The target is a DUF4440 domain-containing protein from Bacteroidota, or possibly one domain of it.

Target sequence: MKYFFVLILLGSLTANAQKEEENVKTPIQALFDGMRKADTALMRSSFAPNAQLQTIAKNKEGQMIVRSENIEEFIVSVAKAKEGALDERIKYDAIKIDADLASVWTPYQFYYNSAFSHCGVNSFQLVRLNGQWKIQYIIDTRRKQGCEGQ

Starting minibinder sequence: QDDDDDEDFAEVVAEFIEFLRDNIDDPEEVEEAIEQARELAENGGSLGDIKAYFYMMFPDLLDEFKEFLKKFQ

In silico complex, binder last:
Amino acid sequence: MKYFFVLILLGSLTANAQKEEENVKTPIQALFDGMRKADTALMRSSFAPNAQLQTIAKNKEGQMIVRSENIEEFIVSVAKAKEGALDERIKYDAIKIDADLASVWTPYQFYYNSAFSHCGVNSFQLVRLNGQWKIQYIIDTRRKQGCEGQ
Amino acid sequence: QDDDDDEDFAEVVAEFIEFLRDNIDDPEEVEEAIEQARELAENGGSLGDIKAYFYMMFPDLLDEFKEFLKKFQ
């Protein structure tokens, strides 16, 4: 009987954690669904106020840099594509949640007009604001070689 | 007026292809980008499609690209 109560309690904590993980995925799915649909409102809904998007890249001189993108400029620009042109396919490799903070690690493959383009990882920081998870920060990598299944 | 837009876009794509050749060193990467640019010209694409493509594919060259876009403002 003692072990029965412990198993029930652990089951409830595991179910709550899985529910919160699904909630954390919601703004991430909204971002990539918004890109597929060329839907600015859906993409904009995914971000916290003053969110930041960055990319690790090489400049023309071959130096590693971190490039920041203006979120609204990004949203408007990518939404100019034809619907279905932008298709980022992700996995959720890790989701870590502490109170109103989440960190999410998503390997991705990007397809342009249904053709493989590149892969990398998105590193997300999310915040829960008024009961809703929002993207506060993204930084990504990208490469054309060493992509799983390509 | 639609004819003018088509001729303008073909000119935009030609300029964009020159931009790609000038700024991308990897031969395989530049060939792929040029192929995508030509497909946009052939399939009723727009400057918006070029912007969306470039923002997704070459964020490392966004400063150069924004300078390029001034030609069409």
């Amino acid at each position: 009987m003692k072990y029965f109560f412990v198993l029930i309690l652990l089951g409830s904590l595991t179910a709550n954690a899985q529910k919160e993980e699904e909630n954390v995925k919601t703004p991430i799915q909204a971002l990539f669904d918004g890109m597929r649909k060329a839907d600015t409102a859906l993409m904009r809904s995914s971000f916290a106020p003053n969110a930041q998007l960055q990319t690790i890249a090489k400049n023309k001189e071959g130096q590693m840099i971190v490039r920041s993108e203006n979120i609204e400029e990004f949203i408007v620009s990518v939404a100019k594509a034809k619907e279905g042109a932008l298709d980022e396919r992700i996995k959720y490799d890790a989701i870590k949640i502490d109170a109103d903070l989440a960190s999410v690690w998503t390997p991705y493959q990007f397809y342009y007009n249904s053709a493989f383009s590149h892969c990398g990882v998105n590193s997300f920081q999310l915040v829960r604001l008024n009961g809703q998870w929002k993207i506060q920060y993204i930084i990504d990598t990208r490469r054309k070689q060493g992509c799983e299944g390509q | 007026q639609d004819d003018d837009d088509d001729e303008d876009f073909a000119e935009v794509v030609a300029e964009f292809i020159e931009f790609l050749r000038d700024n991308i060193d990897d031969p395989e990467e530049v060939e792929e980008a040029i192929e995508q640019a030509r497909e946009l010209a052939e399939n009723g694409g727009s400057l918006g499609d070029i912007k969306a493509y470039f923002y997704m594919m070459f964020p490392d060259l966004l400063d150069e690209f924004k300078e390029f876009l001034k030609k069409f403002q």

Nothing here was measured: every structure and every effect on binding is a computed prediction.

What happens when the first trial changes the binder's glutamate 64 to aspartate? Predicted binding stays about the same. Glu64, in helix 4, has no lasting contact with the target, while Asp64 forms a salt bridge with the target's Lys60, apparently to little benefit. The starting design remains the template, the best design so far and the one on which each trial builds.

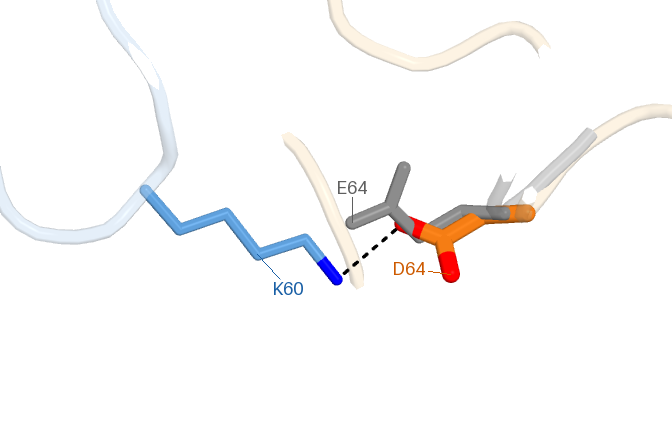
Glutamate 64 to aspartate beside target Lys60, with the old side chain in gray, the new one in orange and the target in blue. The close-ups each come from a single predicted structure, whose polar contacts are dashed; some don't hold up in repeat predictions, and the text doesn't count them.

How does the same shortening fare in helix 2, with glutamate 29 to aspartate? This design is predicted to bind more tightly. Glu29 only rests against the target's Lys144, whereas Asp29 makes a salt bridge with it, so the shorter side chain may place its charge better. The mutation joins the template.

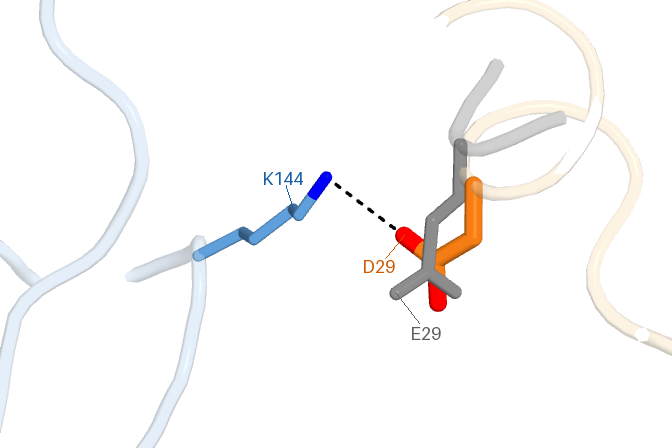
Glutamate 29 to aspartate, with target Lys144.

What about glutamine 36 to methionine, also in helix 2? Expected affinity hardly moves. Both side chains lie against the target's Tyr112, and elsewhere binder Leu61 loses touch with target Lys60. A less polar residue seems to offer no advantage here, and Gln36 stays.

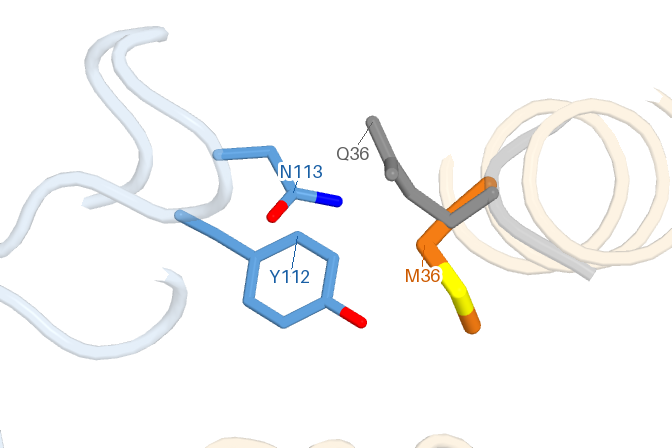
Glutamine 36 to methionine, with target Tyr112 and Asn113.

What does tyrosine 55 to leucine do in helix 3? It is predicted to weaken binding greatly. Tyr55 packs against the target's Glu73, Phe74 and Ser77, and with leucine the binder can no longer be placed reliably. The broad aromatic ring probably covers a surface that leucine cannot, so the template keeps it.

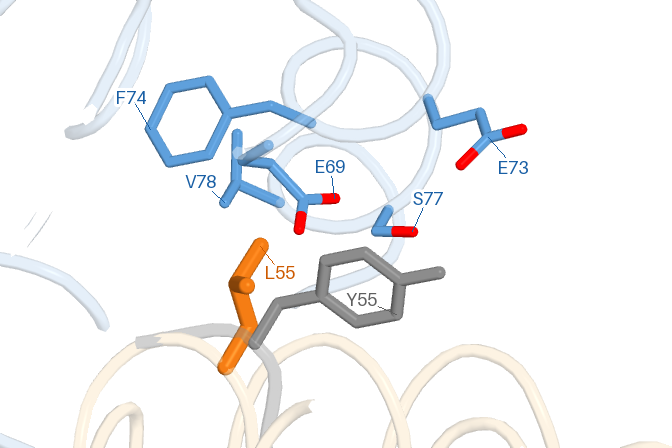
Tyrosine 55 to leucine, with target Glu69, Glu73, Phe74, Ser77 and Val78.

How does the loop after helix 3 respond to aspartate 60 to glutamine? The mutation is expected to enhance affinity substantially. Asp60 touches only the target's Ala57, while Gln60 also reaches Ile65 and hydrogen bonds to the backbone of Lys58. Its extra length and its amide, which can donate a hydrogen bond, are the likely reasons. Other contacts shift too: binder Glu28 gains a hydrogen bond to target Gln145, and binder Pro59 loses one to target Arg67. Gln60 is carried forward.

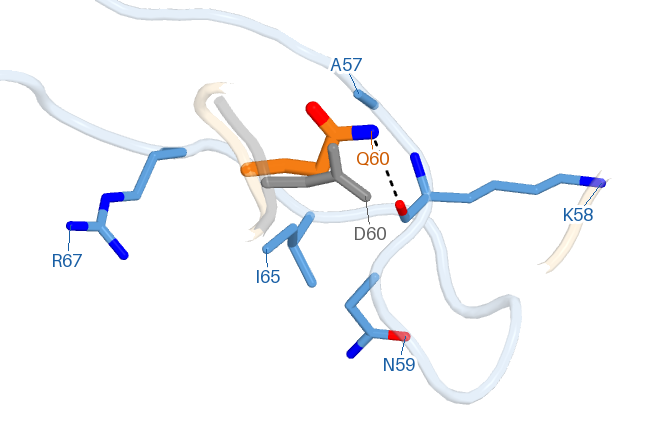
Aspartate 60 to glutamine, with target Ala57, Lys58 and Ile65.

And its neighbor in the loop, proline 59 to glutamate? This variant is predicted to bind much more weakly. Pro59 sits against the target's Thr55, Glu69 and Arg142. Glu59 gains a salt bridge and a backbone hydrogen bond with Arg67, but leaves Thr55 and Arg142 and brings its negative charge close to Glu69. That repulsion, along with the loss of proline's rigidity, may outweigh the gains. Proline stays.

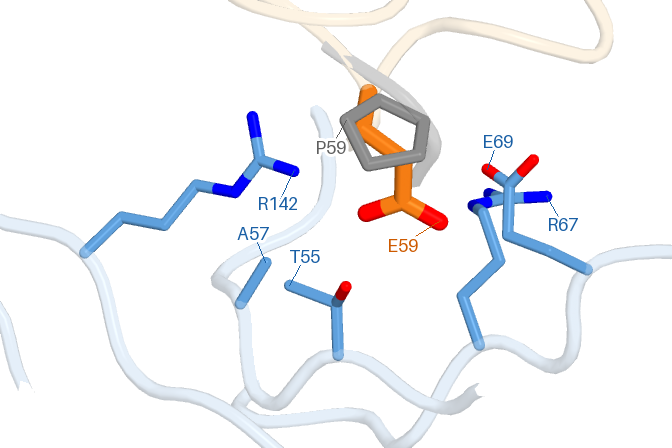
Proline 59 to glutamate, with target Thr55, Arg67, Glu69 and Arg142.

What comes of reversing a charge in helix 3, with lysine 51 to glutamate? Predicted binding is essentially unchanged. Lys51 leans on the target's Lys80, and Glu51 adds a salt bridge to it and a hydrogen bond to Ser77. The contacts look more favorable and do not explain the flat result. The template is left as it is.

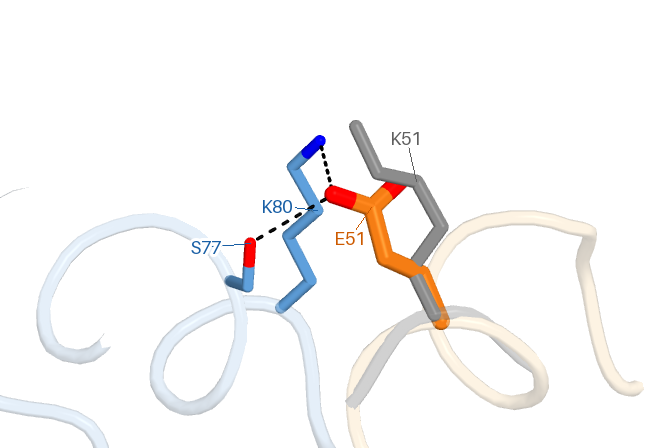
Lysine 51 to glutamate, with target Ser77 and Lys80.

Does glutamate 32 to aspartate matter in helix 2? It makes little difference to expected affinity. Asp32 keeps the salt bridge to the target's Lys144 but drops the hydrogen bond that Glu32 makes to Ser117, and binder Asp29 loses its own bridge to Lys144. Either acid seems adequate, and Glu32 is retained.

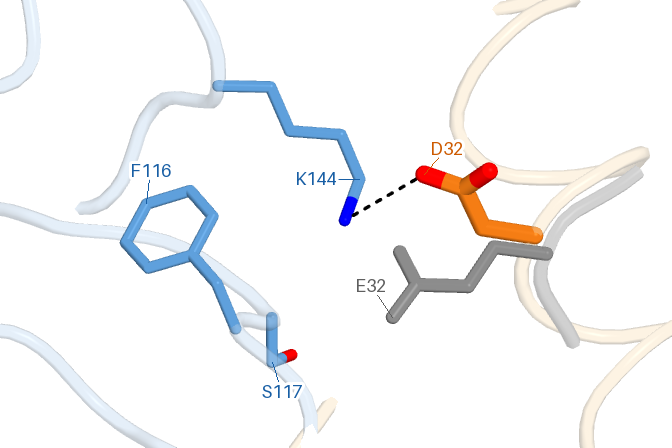
Glutamate 32 to aspartate, with target Phe116, Ser117 and Lys144.

What if helix 1 loses a charge through aspartate 22 to asparagine? The design is predicted to bind about as well as before. Either residue only grazes the target's Lys60, so the charge probably has little to act on. The mutation is set aside.

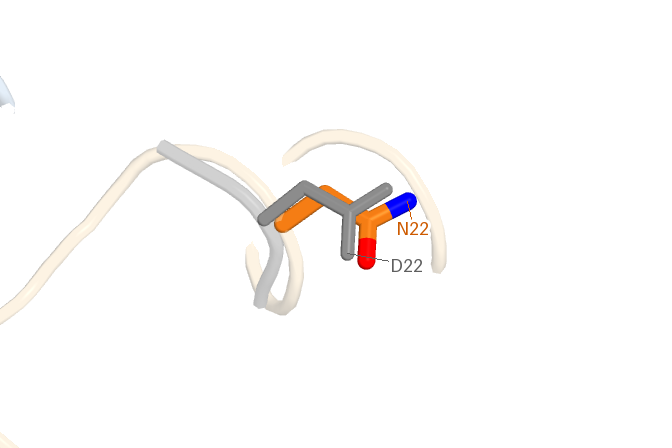
Aspartate 22 to asparagine, with no target residue near enough to draw.

What follows from glycine 48 to valine in helix 3? Expected affinity falls sharply. Gly48 just brushes the target's Ser77 and Lys80. Val48 presses on Lys80, while binder residues Lys51 and Ala52 lose their hold on that lysine and Asp49 loses its salt bridge to target Lys82. The branched side chain may wedge the helix away from the surface, and glycine is kept.

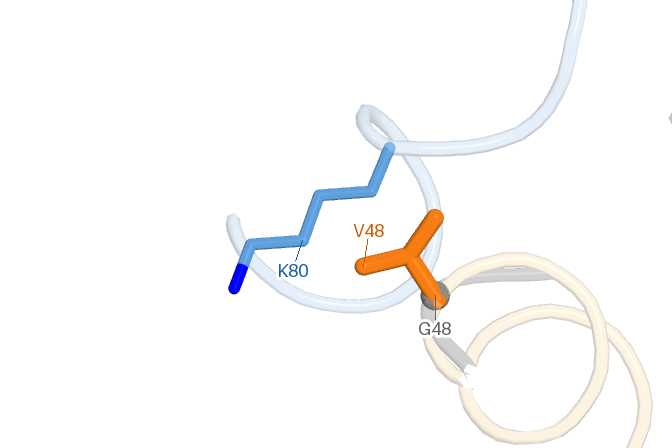
Glycine 48 to valine, with target Lys80.

How does lysine 66 to arginine, in helix 4, turn out? It is predicted to weaken binding. Both residues form a salt bridge with the target's Glu73 and sit near the like charge of Arg67, and the variant even gains backbone hydrogen bonds to target Lys82 elsewhere. These contacts do not account for the decline. Lys66 remains.

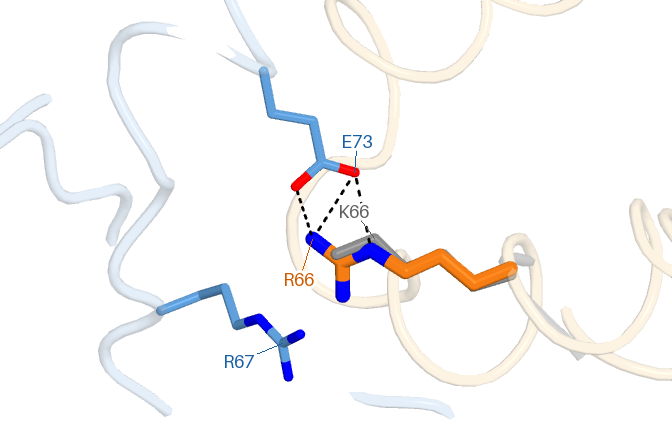
Lysine 66 to arginine, with target Arg67 and Glu73.

Back in the loop, what is the effect of glutamine 60 to phenylalanine? The variant is predicted to bind more weakly. Phe60 still touches the target's Ala57 but gives up Ile65 and the hydrogen bond to the Lys58 backbone. Since aspartate lacks these contacts too, the position seems to need reach together with a hydrogen bond donor. The template keeps glutamine.

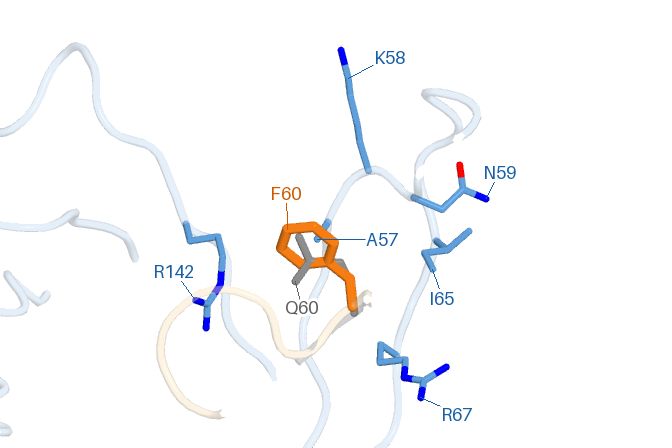
Glutamine 60 to phenylalanine, with target Ala57, Lys58 and Ile65.

What happens when isoleucine 17 to alanine, lysine 51 to glutamate and methionine 57 to glutamate come together? The combination is predicted to strengthen binding. Position 17, in helix 1, has no steady contact before or after, and Glu51 again engages the target's Ser77 and Lys80. At the end of helix 3, Met57 packs against the target's Phe110, Ser117 and His118. Glu57 instead hydrogen bonds to Ser117 and His118 and forms a salt bridge with Lys144, while binder Asp29 loses its bridge to that lysine. The backbone hydrogen bond to target Arg142 survives.

Glu51 was neutral alone, which makes Glu57 a plausible contributor, but no trial separates it from Ala17 or from a joint effect. All three enter the template.

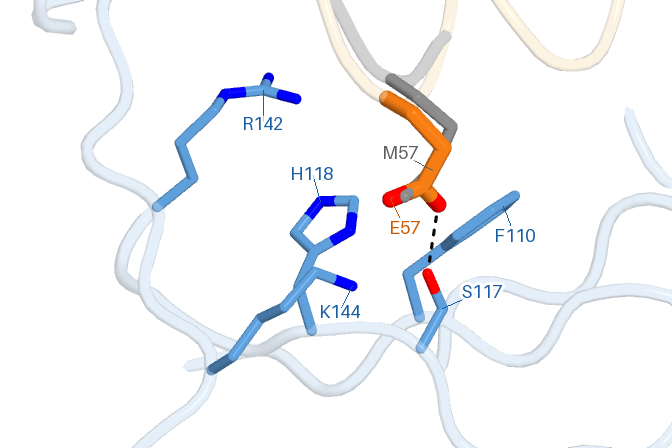
Methionine 57 to glutamate, with target Phe110, Ser117, His118, Arg142 and Lys144.

How about aspartate 29 to glutamate, aspartate 49 to histidine and lysine 66 to arginine at once? Together they are expected to reduce affinity. Positions 29 and 66 keep their contacts. In helix 3, His49 merely rests on the target's Ala81 and Lys82, where Asp49 makes a salt bridge and a hydrogen bond with Lys82. That loss may matter, but Arg66 was unfavorable alone and Glu29 undoes an earlier gain, so the cause cannot be pinned down. None is adopted.

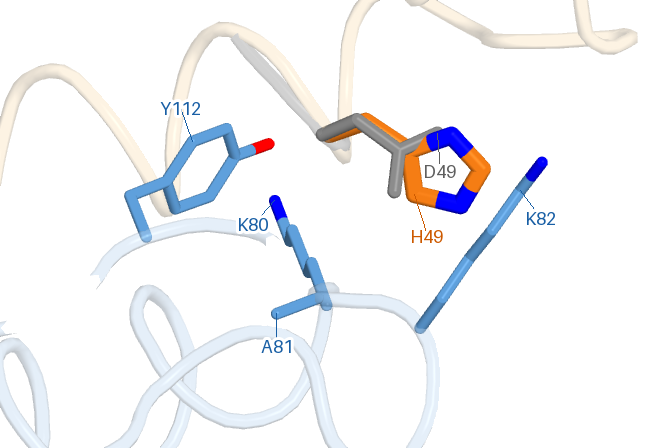
Aspartate 49 to histidine, with target Lys80, Ala81, Lys82 and Tyr112.

How does helix 3 take alanine 52 to tryptophan, methionine 56 to aspartate and glutamate 57 to histidine? This design is predicted to bind far more weakly, and it settles into no dependable position. In the template, Ala52 fits against the target's Val78 and Ala81, Met56 nestles among Met35, Phe74, Val78, Leu86 and Phe110, and Glu57 makes its polar contacts. Tryptophan may be too bulky, aspartate would put a charge in a hydrophobic pocket, and histidine cannot replace a salt bridge to lysine. Any of these could be responsible, and all are discarded.

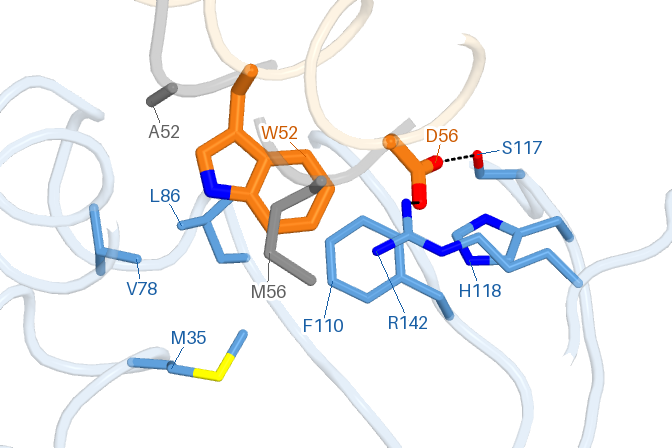
Methionine 56 to aspartate and alanine 52 to tryptophan, with target Met35, Val78, Leu86 and Phe110.

What does glutamate 51 to phenylalanine bring? It is expected to reduce affinity. Phe51 still lies on the target's Ser77 and Lys80, but without the hydrogen bond or salt bridge, and binder Met56 loses contact with target Phe74. Lysine did about as well as glutamate earlier, so the missing bridge is unlikely to be the whole story; a rigid ring may fit less well than a flexible polar chain. Glu51 stays.

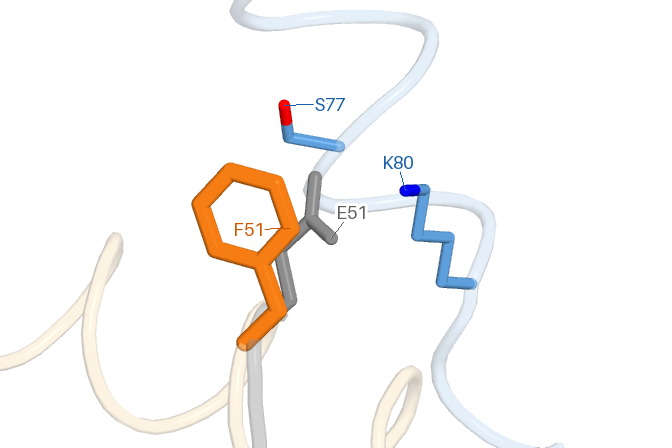
Glutamate 51 to phenylalanine, with target Ser77 and Lys80.

What of aspartate 49 to leucine? It is predicted to weaken binding severely. Leu49 touches the target's Ala81, Lys82 and Tyr112 and makes a backbone hydrogen bond with Tyr112, but forfeits the salt bridge and hydrogen bond to Lys82. Binder Glu57 also loses its backbone bond to target Arg142. As with histidine, packing seems a poor substitute for an acid that anchors the helix, and Asp49 is preserved.

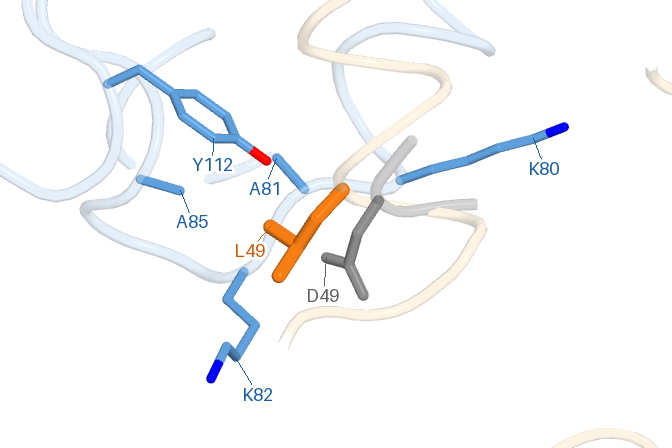
Aspartate 49 to leucine, with target Ala81, Lys82 and Tyr112.

Where do glutamate 32 to phenylalanine, glutamine 36 to histidine and glutamate 51 to arginine lead? The result is predicted to bind more weakly. Phe32 trades the salt bridge to the target's Lys144 for packing on Phe116 and Ser117, and His36 touches Tyr112 just as glutamine does. Arg51 loses the polar bonds to target Ser77 and Lys80 and sets a positive charge beside the latter. The lost acids may explain the drop, though lysine was tolerated at 51 and the effects cannot be separated. The template is unchanged.

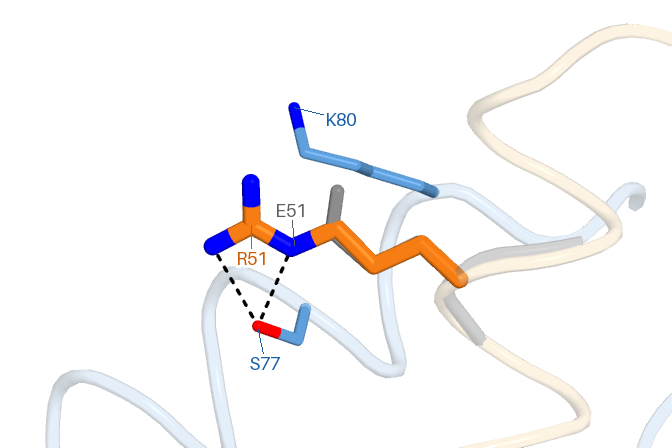
Glutamate 51 to arginine, with target Ser77 and Lys80.

What does lengthening a side chain in helix 1 do, with aspartate 22 to glutamate? Predicted affinity holds roughly level. Glu22, like aspartate and asparagine, only skims the target's Lys60, and the mutation is not taken up.

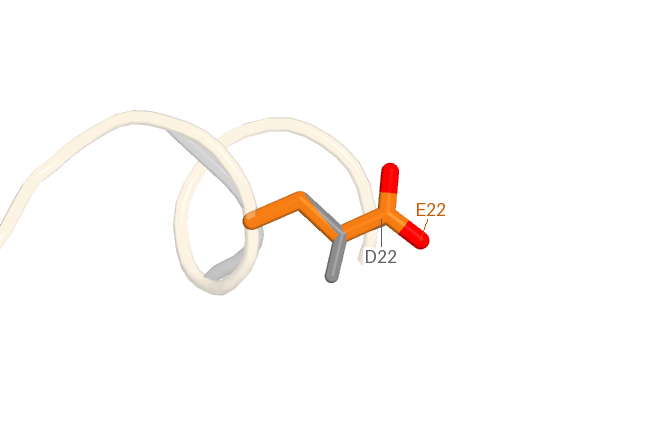
Aspartate 22 to glutamate, with no target residue within drawing range.

The best design overall therefore carries isoleucine 17 to alanine, glutamate 29 to aspartate, lysine 51 to glutamate, methionine 57 to glutamate and aspartate 60 to glutamine. It is predicted to bind much more tightly than the starting design, with a confidently modelled interface.

Final minibinder sequence: QDDDDDEDFAEVVAEFAEFLRDNIDDPEDVEEAIEQARELAENGGSLGDIEAYFYMEFPQLLDEFKEFLKKFQ

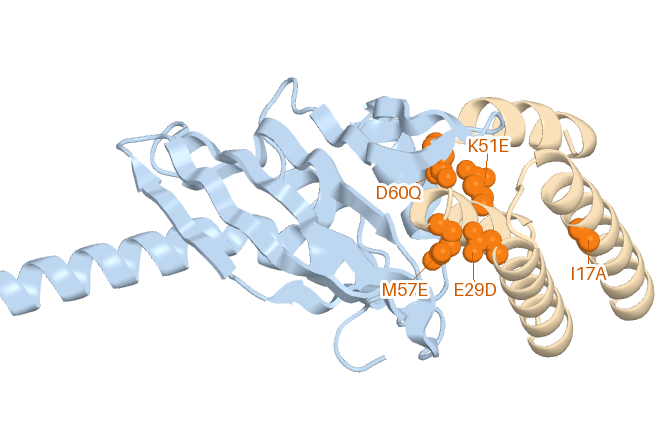
The final complex, with the target in pale blue, the binder in pale orange and side chains that differ from the start as orange spheres.

So what does this target want? The predictions favor a binder centered on helix 3, with an aromatic Tyr55 over the target's Glu73, Phe74 and Ser77, and no side chain at position 48. Small Ala52 and hydrophobic Met56 also appear to suit their surroundings, though they were only changed in combination. In the following loop, the predictions favor proline at 59 and glutamine at 60, where it can bond to the target's Lys58 backbone.

Around this core, they favor acids facing the target's lysines: Asp49 for Lys82, and Asp29, Glu32 and Glu57 near Lys144, with less direct evidence for the last two. Binder position 51 accepts glutamate or lysine, while 22, 36 and 64 tolerate the modest changes tried. They argue against bulk at 48, leucine at 49 or 55, phenylalanine at 51 or 60, an acid at 59 and arginine at 66. A new salt bridge alone is no guarantee of tighter predicted binding.